A lone tryptophan, set among leucines and valines near the C-terminus, marks one edge of the binding site on this hemerythrin superfamily protein from Streptomyces. Elsewhere the largely helical site mixes nonpolar patches with acidic side chains. All structures and binding effects described here are computed, and none has been measured.

The target sequence is: MTIMPEGQRDALEVLTSDHREVERLFAAYQGSTDAEQRRQLIDRVTIALVQHAVAEEEYLYPALRTAIPHGDQVADAELARQSAVEETLNSLDDLNPAHERFEALVRQLMDEVSAHIRSEEDTIFPQLATHLSAEQRMGLGLHLLSAKRTAPTHPHPEAPDKPPLNKLINPGVALVDRVRDWLSGRTR

The starting binder, a 67-residue minibinder with two helices, is: MFVENMTKKQFRDFLKRMFRWIKIYLKYYRRSRRRNDDDDSDDDEEFLESMIERFIRLIREFIERFR

Mutations always refer to the binder. Each variant is built on and compared with the reference, the best design so far, which at first is the starting binder.

The first variant combines Leu15Glu in helix 1 with Phe66Tyr in helix 2, where the original residues pack against target Val179 and Trp182, respectively. It is expected to be a much weaker binder, and no reliable pose emerges. Placing a carboxylate against a nonpolar patch is the likelier cause, although the tyrosine may contribute.

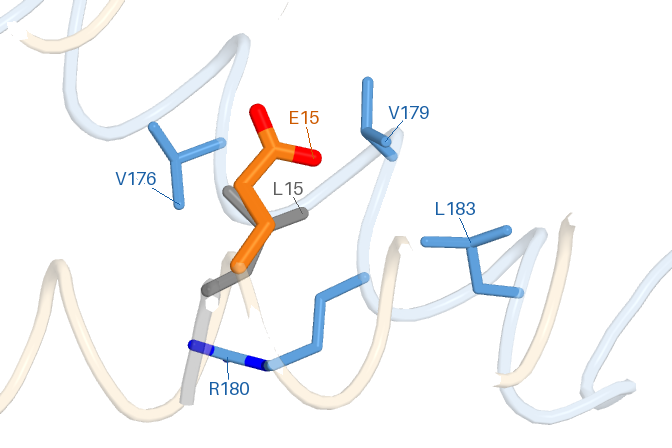
Leu15Glu laid onto the earlier pose near target Val179 and Leu183, with the old side chain gray, the new one orange and target residues blue. In every panel, a dashed line is a polar contact in that particular model; the text goes by what most predictions agree on, which may be fewer bonds.

Phe2Tyr alters a loop residue resting on target Pro62, while Phe47Tyr alters a helix 2 residue lying against target Gln51. This variant is expected to be a much stronger binder and becomes the reference. Tyr2 now meets target Tyr59, Ala63, Leu140 and His143, and Tyr47 adds target Lys148 to its existing contact. A hydroxylated ring may suit these partly polar surroundings, but the gain belongs to the pair.

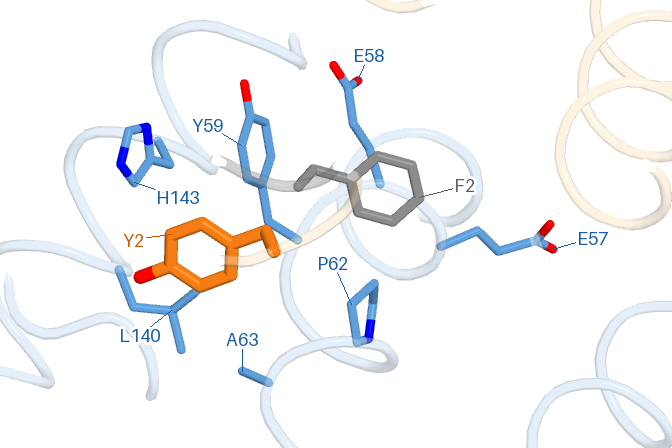
Phe2Tyr with target Tyr59, Pro62, Ala63, Leu140 and His143.

In helix 2, Ile52Pro and Ile59Gln replace isoleucines that touch target Ile169 and target Val176 and Val179, respectively. A much weaker binder is expected, with no dependable placement on the target. Proline probably disrupts the helix, and glutamine brings a polar amide to a hydrophobic surface; either could be responsible.

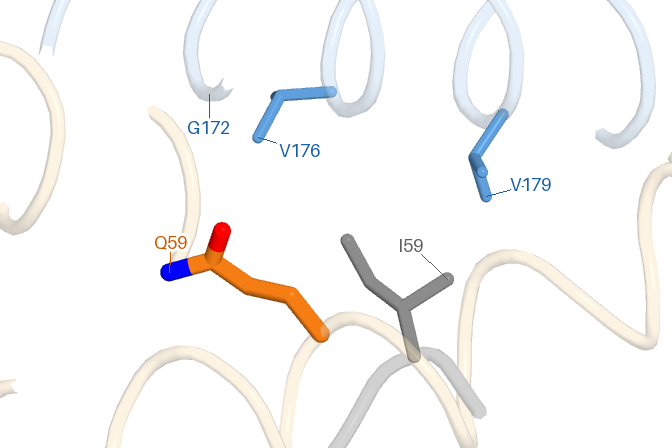
Ile59Gln laid onto the earlier pose beside target Val176 and Val179.

Met18Tyr and Phe19Tyr change neighbors in helix 1, the first touching target Val54 and Glu57, the second target Val173. The result is expected to be a stronger binder, and both mutations are carried into the new reference. Tyr18 retains Val54, while Tyr19 moves to target Val176 and Arg180. Although some contacts elsewhere disappear, the rings may cover this surface more effectively. Their individual shares are unresolved.

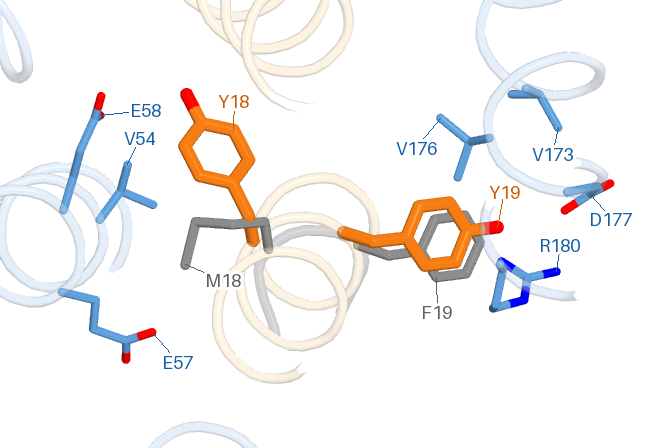
Met18Tyr and Phe19Tyr with target Val54, Glu57, Val173, Val176 and Arg180.

Tyr2Gly removes the ring lying against target Tyr59, Ala63, Leu140 and His143, and Ser41Ala changes a helix 2 residue with no stable partner. Predicted binding is essentially unchanged, so the reference stays. Gly2 only grazes the target, but binder Met1 now reaches target His143, perhaps compensating. The ring at position 2 appears dispensable.

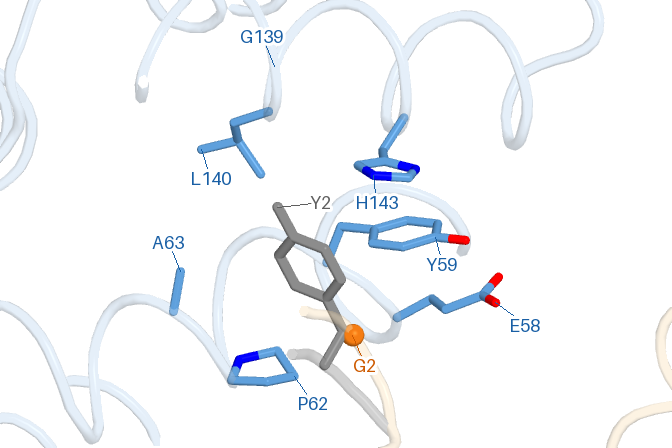
Tyr2Gly with target Glu58, Tyr59, Pro62, Leu140 and His143.

Next, Ile56Leu and Ile59Val modify the helix 2 contacts with target Leu175 and Val179. This variant is expected to bind about as well as the reference. Each replacement keeps its partner, suggesting that this patch accepts modest changes in aliphatic shape.

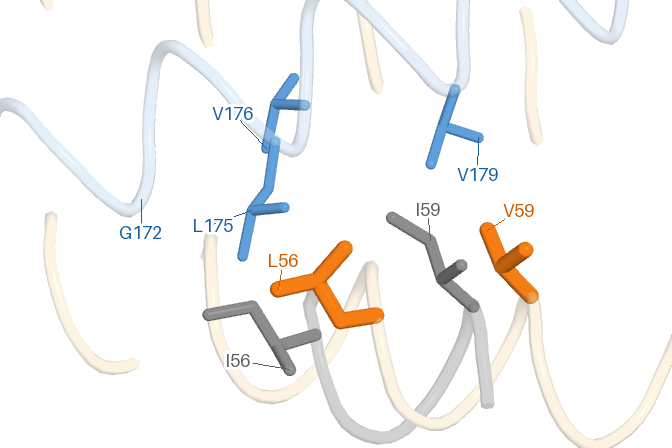
Ile56Leu and Ile59Val with target Leu175, Val176 and Val179.

Ile56Leu, at the contact with target Leu175, is then paired with Phe55His, which replaces a ring packed on target Val176. Here the expectation is a much weaker binder. The pose shifts, His55 meets target Pro171, and Leu56 has no steady partner. Since the leucine was tolerated before, suspicion falls on the smaller, more polar histidine, plausibly a poor match for valine.

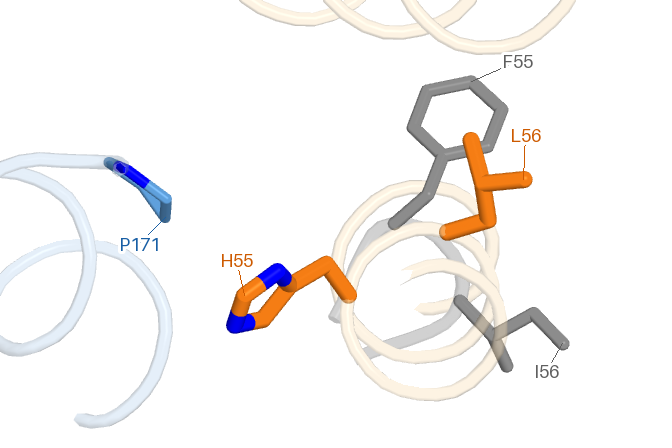
Phe55His and Ile56Leu near target Pro171, with the old binder laid onto the new pose.

Another variant joins Tyr2Gly, again removing the ring near target Leu140 and His143, to Asp40Leu at a loop position without lasting target contact. No real difference in binding is expected. Leu40 finds no partner either, while binder Met1 settles against Leu140 and His143, again possibly standing in for the tyrosine.

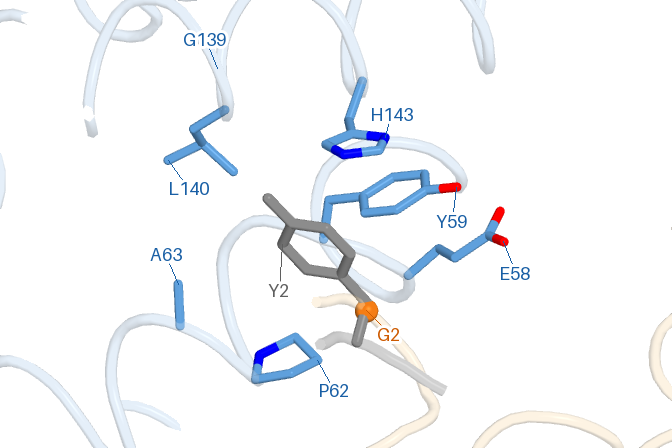
Tyr2Gly with target Tyr59, Ala63, Leu140 and His143.

Asn5Lys changes a loop residue that only brushes target Thr66, and Tyr25Met replaces a helix 1 ring seated on target Ile47 and Val50. Together they are expected to make a much weaker binder, for which no convincing pose is found. Loss of the broad, rigid ring seems the more plausible explanation, though the lysine cannot be excluded.

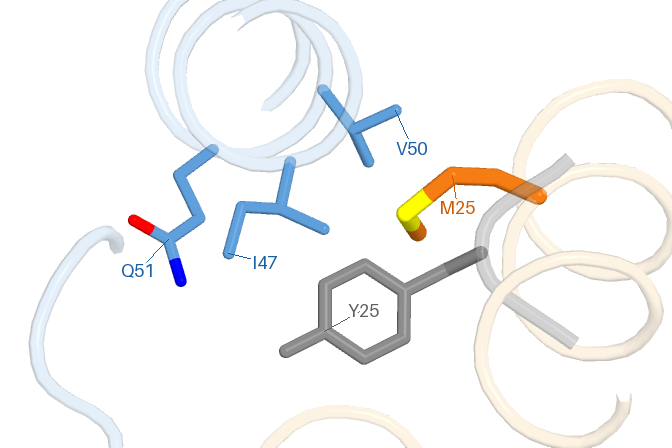
Tyr25Met laid onto the earlier pose beside target Ile47, Val50 and Gln51.

Glu46Asp and Ile59Val shorten helix 2 side chains that touch target Pro152 and Val179. The prediction is for comparable binding. Asp46 loses the proline contact, which therefore seems to matter little, while Val59 preserves its nonpolar packing.

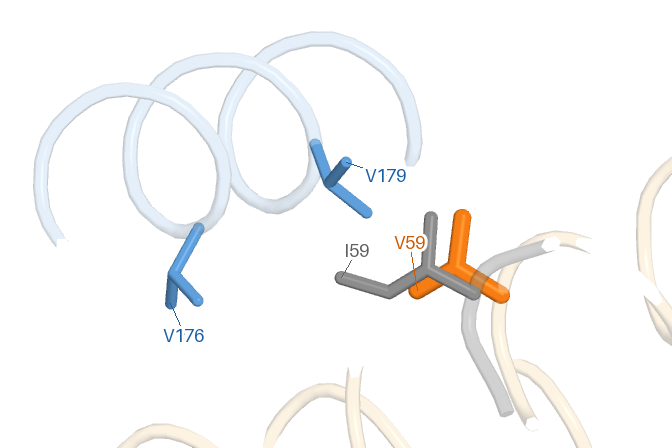
Ile59Val beside target Val176 and Val179.

Arg17Lys alters a helix 1 residue that forms a salt bridge with target Glu57, hydrogen-bonds to target Ser83 and packs on target Leu79. It comes with Ile59Met, opposite target Val179. The variant is expected to be neither a stronger nor a weaker binder. Lys17 keeps those interactions and also pairs with target Glu86, while Met59 extends to target Trp182 and Leu183. Conserved charge and hydrophobicity probably explain the tolerance; the added contacts bring no evident gain.

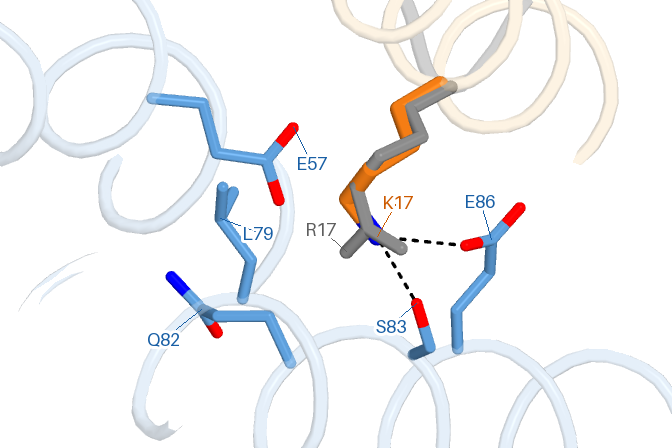
Arg17Lys with target Glu57, Leu79, Ser83 and Glu86.

Arg17Gln neutralizes that same partner of target Glu57, and Met51Gln replaces a helix 2 residue packed on target Val50. A much weaker binder is expected from this pair, and its pose cannot be assigned with confidence. Glutamine can neither supply the salt bridge nor match methionine's nonpolar surface, so both mutations may be costly.

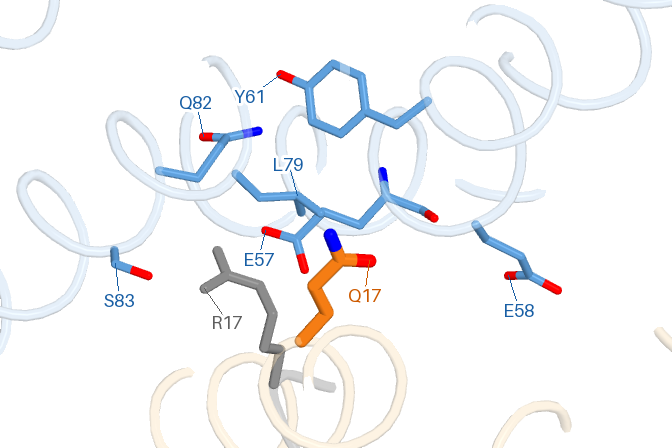
Arg17Gln laid onto the earlier pose near target Glu57, Leu79 and Ser83.

With Arg12Met and Glu49Gln, charge is removed from residues lying against target Leu183 and Leu168. Expected binding remains about level. Both contacts persist, suggesting that these positions contribute through their carbon chains rather than their charges.

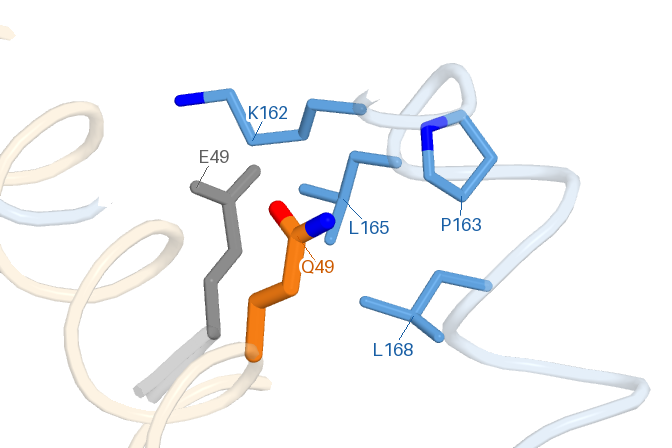
Glu49Gln with target Lys162, Leu165 and Leu168.

Leu15Val shortens the side chain touching target Leu183, while Met51Phe enlarges the one touching target Val50. This design is expected to be a weaker binder. In a shifted pose, Val15 scarcely reaches target Leu175 and Val179, and Phe51 lies on target Pro171. Both remain hydrophobic, so a mismatch of size or shape at either position is a reasonable inference.

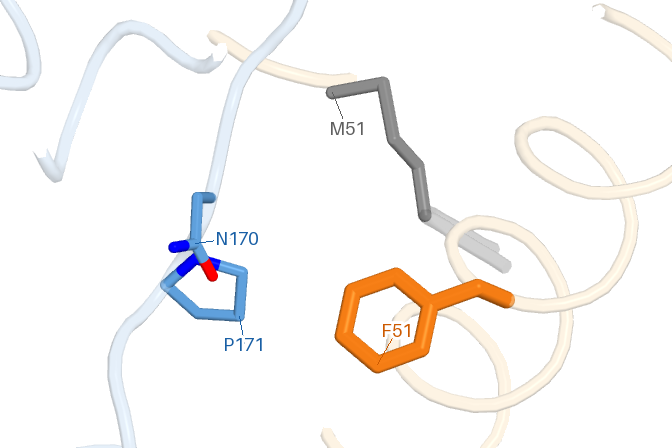
Met51Phe near target Asn170 and Pro171, with the old binder laid onto the new pose.

Phe14Tyr adds a hydroxyl to a helix 1 ring against target Glu57 and Glu58, and Tyr19Phe removes one beside target Val176 and Arg180. Binding is expected to stay much the same. Tyr14 keeps its partners, whereas Phe19 retains only Val176. Unless the effects cancel, neither hydroxyl is important.

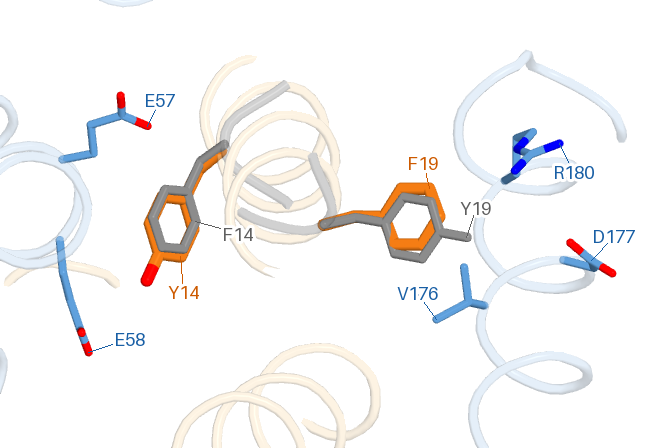
Phe14Tyr and Tyr19Phe with target Glu57, Glu58, Val176 and Arg180.

The best design overall thus carries Phe2Tyr, Met18Tyr, Phe19Tyr and Phe47Tyr. It has a confidently modelled interface and is expected to be a much stronger binder than the starting design.

Its sequence is: MYVENMTKKQFRDFLKRYYRWIKIYLKYYRRSRRRNDDDDSDDDEEYLESMIERFIRLIREFIERFR

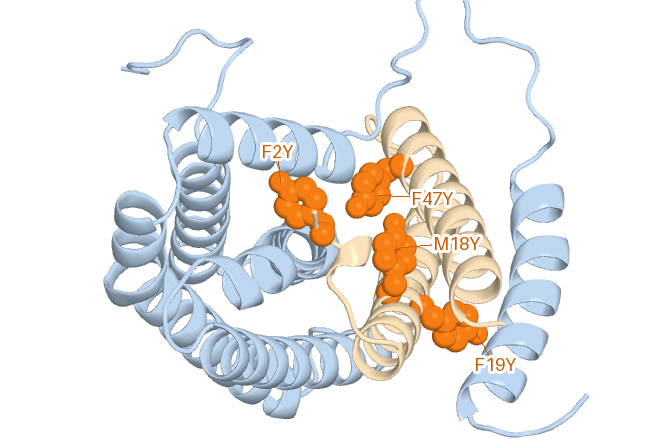
The final complex, with the target pale blue, the binder pale orange and side chains that differ from the start as orange spheres.

For this target, the predictions favor nonpolar packing bordered by positive charge, with the caveat that mutations were made in pairs. Along the target's C-terminal hydrophobic stretch, they favor binder Leu15, Ile52 and Phe55, with isoleucine, valine or methionine at position 59. Against target Ile47, Val50 and Val54, they favor binder Tyr25, Met51 and Tyr18. Binder position 17 appears to need arginine or lysine for target Glu57, which also hydrogen-bonds to binder Trp21, a residue left unvaried.

Tyrosine at binder position 47 is worth retaining, whereas positions 2, 12, 46 and 49 appear permissive, and either aromatic residue tried serves at 14 and 19. The predictions disfavor polar or charged replacements on the hydrophobic patches, proline within helix 2, loss of the ring at 25 or the charge at 17, and shrinking Leu15 while enlarging Met51.